User: The target is the molybdopterin synthase sulfur carrier subunit from an Acidobacteriota bacterium: MPVKVMIPSPLRPYAGKRDSAEFSARTVGEALGHLTTEFAELRKHLFTEDGKLRSFVNVYVNDEDIRYLAKENTPTKDGDTISIIPSIAGGASTGVVSGPGTGRSRRREESLFAACSCKSNWNLKE

The starting binder is a nanobody: DVQLQASGGGSVQAGGSLRLSCVASQNVSNFKTMGWYRQVPGSQRERVALIVKDFIDYAGSVEGRFTISRDNAKNSIYLQMNNLKPEDSAVYYCRAVRGGPYWGQGTQVTVSS

The two are predicted to dock like this:
């Protein structure tokens, strides 16, 4: 079985509206490279112009944050799941969180995302 | 040690609704990742809903029909399933992660046409 990359809903318009894609990959970086090769519009949303992951993009392998592993060099094996998780500013849960569209329920707006132009693309998502 | 108890499954006709519950033995706000998975016989479990901190997402096949929620006061997560289809029939599992993954026992959902 290949590695499965789960695409978060805000990014699906740039990935043919798919919620996931599967690739043969030996590292997280390789899997994300294949993903952005197949869906070129995703590249600017995941990577800076220098080719580094954007600071508000978190990547998990089997529910473990790769920052605490080997980052993009984190090895993958068949059957692993990679999750792309955008950061939501404001961190702490206050009690009840429900979706859809409730990602800002603890805060009145998306001001912590204002430093990144990718946030405006997410607001324009249909 | 963490225990997860899932409930709320049952039989319903297409177009109907069900609400799944998952009660944790510890405060659900302590988990890094929580979600709902489902499995049909002969297939791998698939993730249908996810909460990571305050980020919530769904599989494309259930988006707009399913809603995951968390109630820290009741140590519970829920999956509200509306407009159910026969292809939603599966065993549903809740999952929570802190250090390692914890799974609830499955609860069967059967949707007949």
């Amino acid at each position: 079985m290949p590695v499965k990359v789960m695409i978060p809903s805000p990014l699906r318009p740039y990935a043919g509206k798919r919620d996931s894609a599967e690739f043969s990959a030996r590292t997280v970086g390789e899997a994300l490279g294949h993903l952005t090769t197949e869906f070129a519009e995703l590249r600017k949303h995941l990577f800076t112009e220098d080719g580094k992951l954007r600071s508000f993009v978190n990547v998990y392998v089997n529910d473990e944050d790769i920052r605490y592993l080997a980052k993009e060099n984190t090895p993958t094996k068949d059957g692993d799941t990679i999750s792309i998780i955008p950061s939501i500013a404001g961190g702490a849960s206050t009690g009840v969180v429900s979706g859809p569209g409730t990602g800002r329920s603890r805060r009145r707006e998306e001001s912590l995302f204002a430093a990144c132009s990718c946030k405006s693309n997410w607001n324009l998502k249909e | 040690d963490v225990q997860l108890q899932a409930s709320g499954g049952g039989s319903v006709q297409a177009g109907g609704s069900l609400r799944l519950s998952c009660v944790a033995s510890q405060n659900v706000s302590n988990f890094k990742t929580m979600g709902w998975y489902r499995q049909v016989p002969g297939s791998q479990r698939e993730r249908v809903a996810l909460i990571v901190k305050d980020f919530i997402d769904y599989a494309g096949s259930v988006e707009g029909r399913f809603t995951i929620s968390r109630d820290n006061a009741k140590n519970s997560i829920y999956l509200q399933m509306n407009n159910l289809k026969p292809e939603d029939s599966a065993v549903y599992y809740c999952r929570a992660v802190r250090g390692g993954p914890y799974w609830g026992q499955g609860t069967q959902v059967t949707v007949s046409s």

How does it sit on the target?

Expert: It has no reliably predicted position. Every structure and binding outcome here is computed, and none is measured in an experiment. Residues are numbered sequentially along each chain, not by an antibody scheme.

User: The first trial is L50W in the binder's CDR2, where L50 has no established contacts. Does it weaken or strengthen the grip?

Expert: Neither, the predicted grip is essentially unchanged. W50 hydrogen-bonds to target D63 and lies against S83 and I85, but these contacts bring no clear gain. The starting sequence remains the working design.

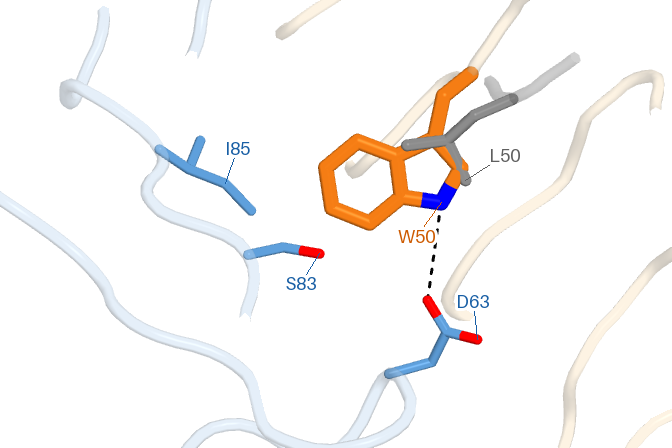
L50W is shown near target D63, S83 and I85, with the old side chain gray, the new one orange and target residues blue. Here and below, any dashes link polar atoms that lie close in one sampled model; only those that persist from model to model count as bonds in the text.

User: Is the F55L+Y58R variant, with both changes in CDR2, worse at binding than the working design?

Expert: Yes, it is predicted to be worse. Two aromatic rings are removed, but neither design has a dependable pose, so contacts cannot explain the result.

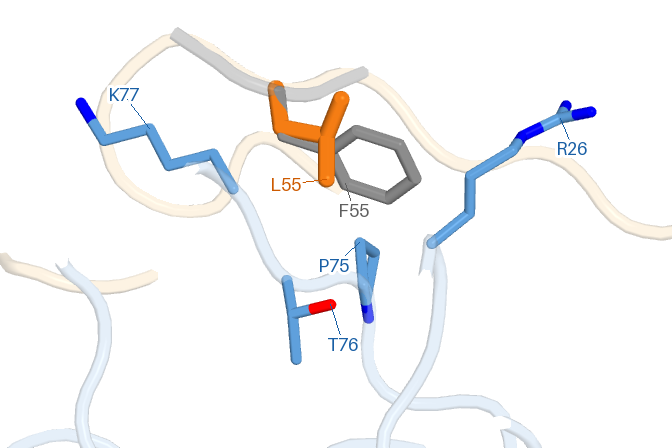
F55L is shown near target R26, P75, T76 and K77, with the old binder laid onto the new pose.

User: Is F55Y+R95N, spanning CDR2 and CDR3, likely to harm binding?

Expert: Yes, the prediction is that it does. The pair adds a hydroxyl and removes a positive charge. Placement stays uncertain, and neither change can be blamed alone.

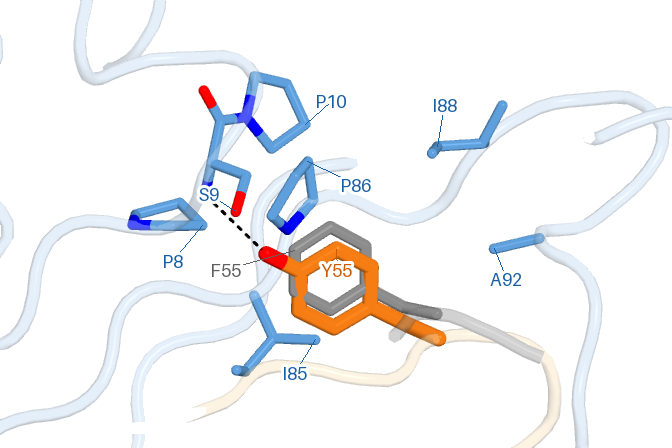
F55Y is shown with target P8, S9, P10, I85, P86, I88 and A92.

User: Does F55Y+G99Y, which also replaces a CDR3 glycine with a ring, loosen or tighten the grip?

Expert: Neither, the computed grip is about the same. The binder still finds no definite position, and the pair is not kept.

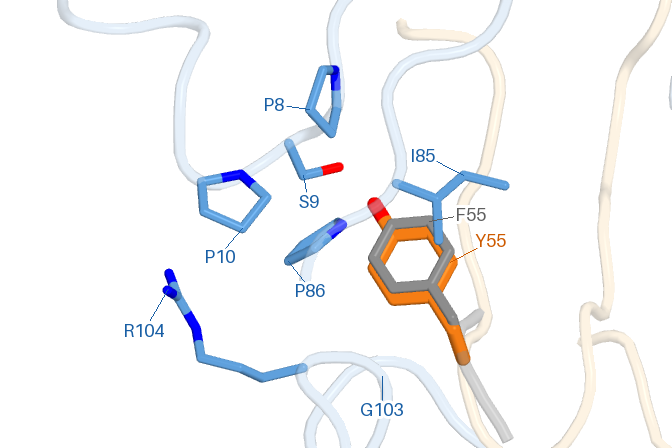
F55Y appears among target P8, S9, P10, I85, P86, G103 and R104.

User: Does Y58P+R95H, in CDR2 and CDR3, bind worse than the working design?

Expert: Yes, modelled binding is worse. Proline restricts the backbone and histidine gives up most of arginine's charge, but without a trustworthy pose the cause stays open.

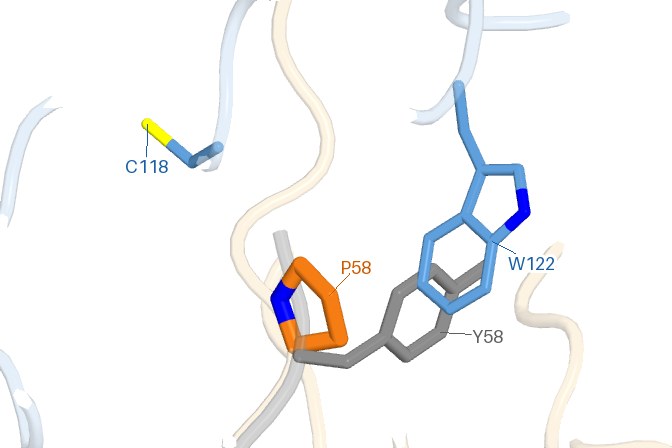
Y58P is shown near target C118 and W122, with the old binder laid onto the new pose.

User: T33 in CDR1 has no established partner either. Is T33H likely to be harmful?

Expert: No, it is predicted to help, and it enters the working design. The binder now takes a defined pose, with H33 resting against target Y60 and D63 and hydrogen-bonding to D63. The imidazole ring plausibly reaches a surface that threonine is too short to meet.

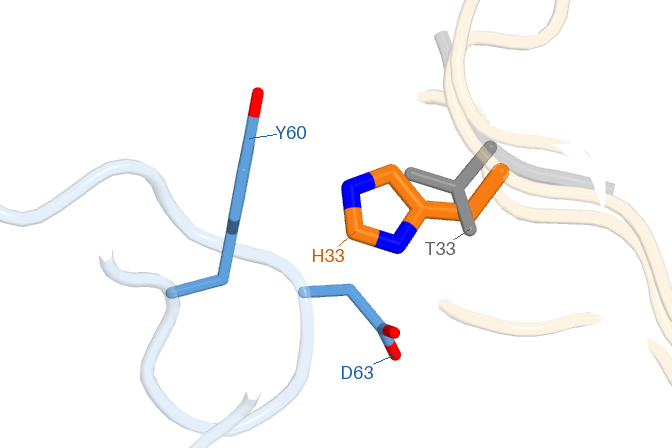
T33H is shown beside target Y60 and D63.

User: In that pose, the backbone of binder Y58 hydrogen-bonds to target R12. Does Y58D weaken or strengthen the grip?

Expert: It greatly weakens the predicted grip, and the pose becomes uncertain. Aspartate could make the same backbone bond, so the trouble may be its charge next to binder D57, or the loss of nonpolar bulk.

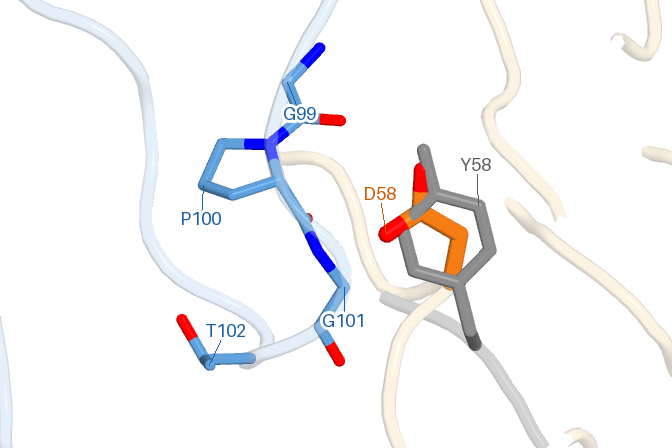
Y58D is shown near target G99, P100, G101 and T102, with the variant laid onto the earlier pose.

User: H33A+Y58F alters both the histidine on target Y60 and D63 and the tyrosine bonded to target R12. Is this variant worse?

Expert: Yes, it is computed to bind worse. F58 keeps the backbone bond, but A33 has no stable contact, the binder shifts, and its F55 leaves target P8. Losing the histidine is a plausible cause, though the pair does not isolate it.

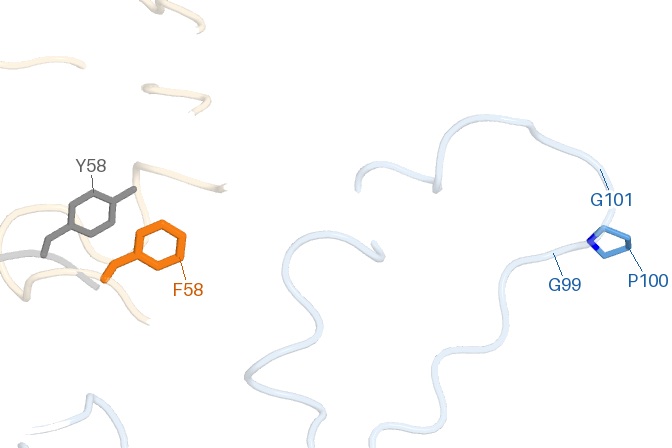
Y58F is shown with target G99, P100 and G101.

User: In CDR2, F55 lies against target P8, I85 and P86, while I56 has no lasting contact. Is F55R+I56T likely to hurt binding?

Expert: Yes, the predicted harm is large, and no reliable pose remains. Charged arginine probably suits that nonpolar patch poorly, although I56T may contribute.

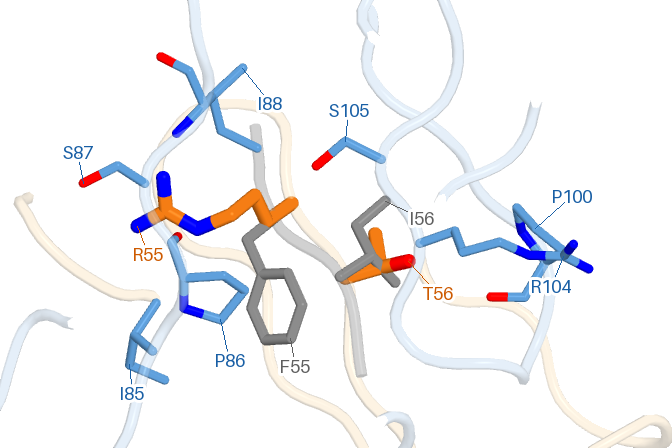
F55R+I56T is laid onto the earlier pose, near target residues including I85, P86, S87 and I88.

User: I56R+Y58L replaces that same isoleucine and the tyrosine whose backbone meets target R12. Is the grip weaker or stronger?

Expert: Stronger in the prediction, and both changes join T33H in the working design. R56 has no consistent partner and L58 keeps the backbone bond, so that bond needs no aromatic ring. The pose shifts, and binder H33 loses its hydrogen bond to target D63. These contacts do not explain the gain.

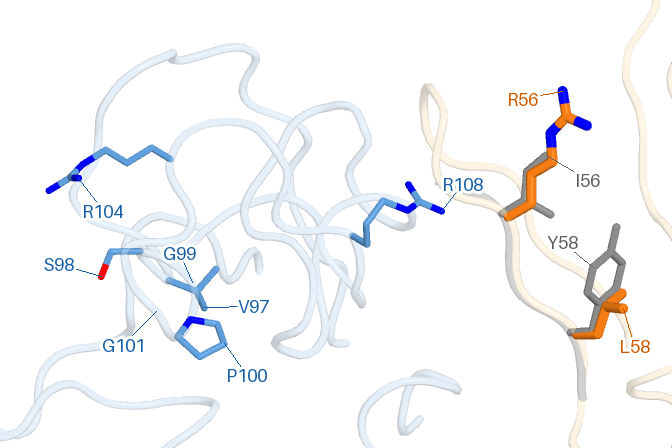
I56R+Y58L is shown with target V97 through G101, R104 and R108.

User: R95 in CDR3 forms a salt bridge with target D63. Is the R95Y variant a worse binder than the working design?

Expert: Yes, it is predicted to be far worse, with no dependable placement. Tyrosine cannot replace the positive charge, which suggests that the salt bridge is an important anchor.

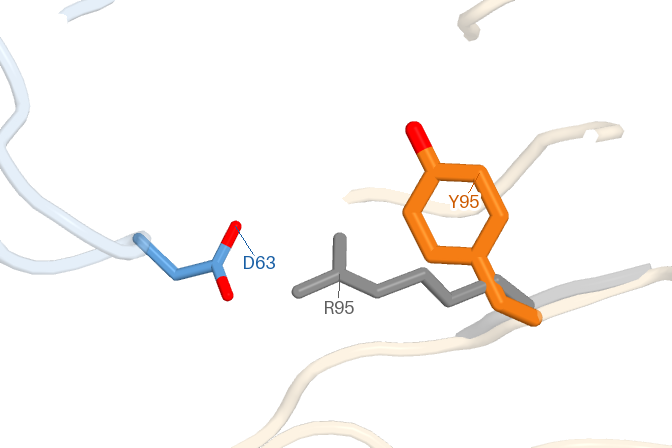
R95Y is shown beside target D63, with the variant laid onto the earlier pose.

User: In CDR2, L50 grazes target I85. D57 sits against target S9, hydrogen-bonds to its side chain and backbone, and forms a salt bridge with R12. Is L50G+D57E likely to be harmful?

Expert: Yes, severe harm is expected, and the pose is no longer defined. Glutamate keeps the charge but may be too long for those hydrogen bonds. Glycine could also loosen CDR2, and the two effects cannot be separated.

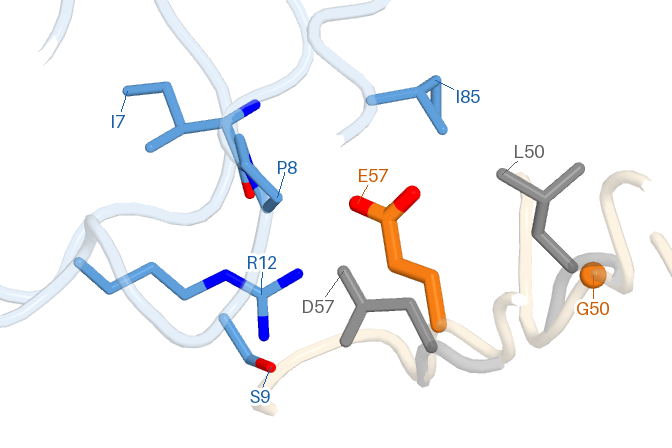
L50G+D57E is laid onto the earlier pose beside target I7, P8, S9, R12 and I85.

User: Binder L58 bonds through its backbone to target R12, and V97 in CDR3 leans on target D63. Does L58D+V97I weaken or strengthen the grip?

Expert: It sharply weakens the modelled grip and leaves the placement unclear. The result echoes Y58D, suggesting that aspartate is poorly tolerated at 58, though the bulkier I97 may also matter.

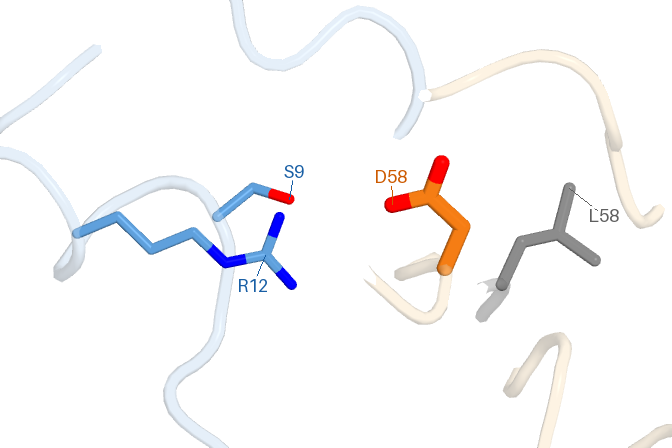
L58D is shown with target S9 and R12.

User: D54 in CDR2 only brushes target I88, while binder D57 holds target S9 and R12. Is D54K+D57N worse at binding?

Expert: Yes, predicted binding is much worse, without a settled pose. Asparagine cannot form the salt bridge, and the more positive loop may be unwelcome near target R12. Either change could contribute.

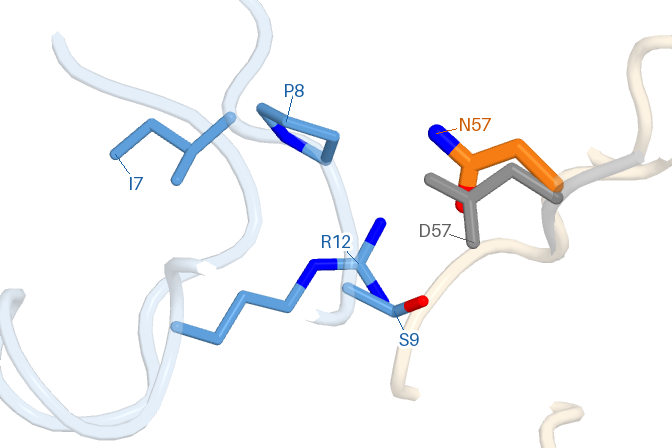
D57N is laid onto the earlier pose beside target I7, P8, S9 and R12.

User: M34 in CDR1 has no persistent target contact, and G99 in CDR3 just reaches target E64. Is M34L+G99Y likely to damage binding?

Expert: No, a benefit is predicted, and both changes are carried forward. Neither L34 nor Y99 touches the target consistently, so the contacts offer no explanation. An effect on loop shape is possible.

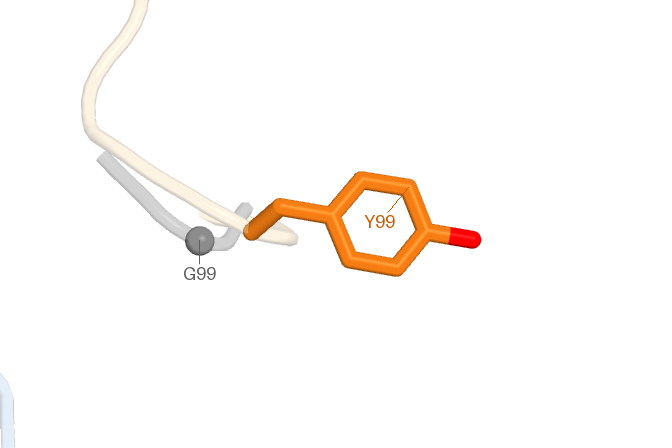
G99Y is shown with no target residue close enough to draw.

User: K32 in CDR1 makes a salt bridge with target E64. Does K32S loosen or tighten the grip?

Expert: It tightens the computed grip and joins the working design. The bridge disappears and S32 gains no regular partner, so the reason is unclear. An exposed salt bridge can be worth little, and a smaller residue might help neighboring H33 settle.

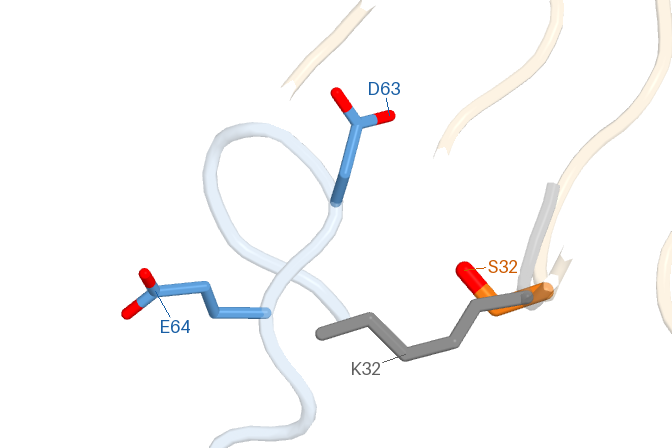
K32S is shown near target D63 and E64.

User: Binder L50 still makes only glancing contact with target I85. Is the L50V variant worse than the working design?

Expert: No, predicted binding is equivalent, and L50 stays. The shorter V50 has no stable target contact. Together with L50W, this suggests that contact from this position adds little.

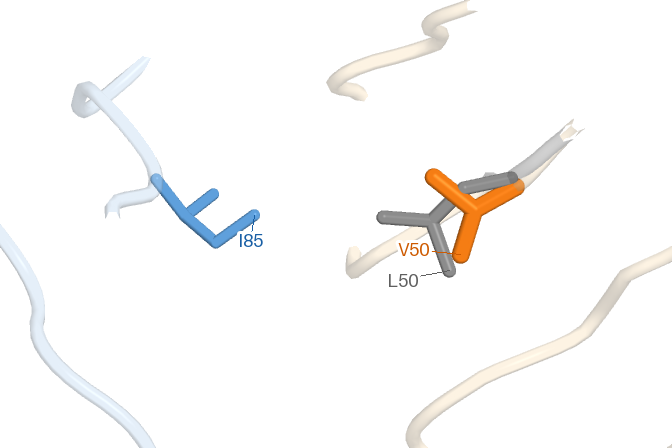
L50V is shown beside target I85.

User: Which design is best overall?

Expert: It carries K32S+T33H+M34L+I56R+Y58L+G99Y. It is predicted to bind far better than the start, with a confidently modelled interface.

Its sequence is: DVQLQASGGGSVQAGGSLRLSCVASQNVSNFSHLGWYRQVPGSQRERVALIVKDFRDLAGSVEGRFTISRDNAKNSIYLQMNNLKPEDSAVYYCRAVRYGPYWGQGTQVTVSS

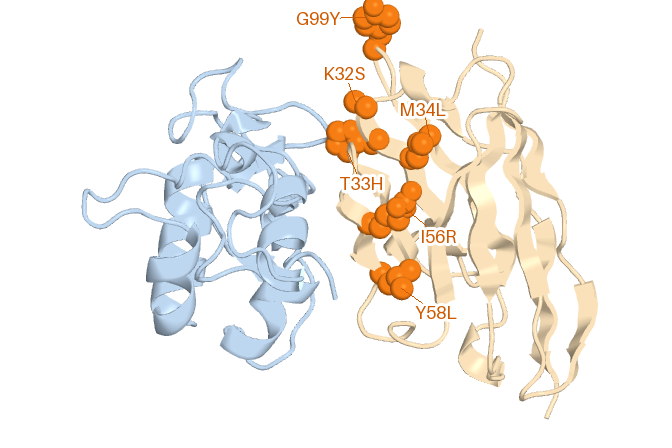
The whole final complex is shown with the target pale blue, the binder pale orange and side chains that differ from the start as orange spheres.

User: What does this target want from a binder?

Expert: The predictions favor nonpolar packing combined with two polar anchors. For packing, binder F55 covers target P8, P10, I85, P86 and L124, while binder V52 meets target Y60 and I85. Hydrophobic side chains suit both places. Framework R47 adds contact with target M6 and a hydrogen bond to S83, though no trial tests binder positions 47 or 52.

One anchor is target D63. It favors a positive partner, binder R95, with V97 alongside and a histidine at 33 that also lies against target Y60.

The other is the target stretch from P8 to R12. It appears to favor a short acidic side chain at binder 57, which rests on P8 and S9, hydrogen-bonds to S9 and pairs with R12. The binder's L58 backbone and framework E63 also engage R12, and its G60 backbone bonds to target D19.

The predictions argue against aspartate at binder 58 and against giving up R95. On the less certain evidence of paired changes, they also disfavor putting a charge at 55, lengthening or neutralizing D57, and trimming H33 to alanine.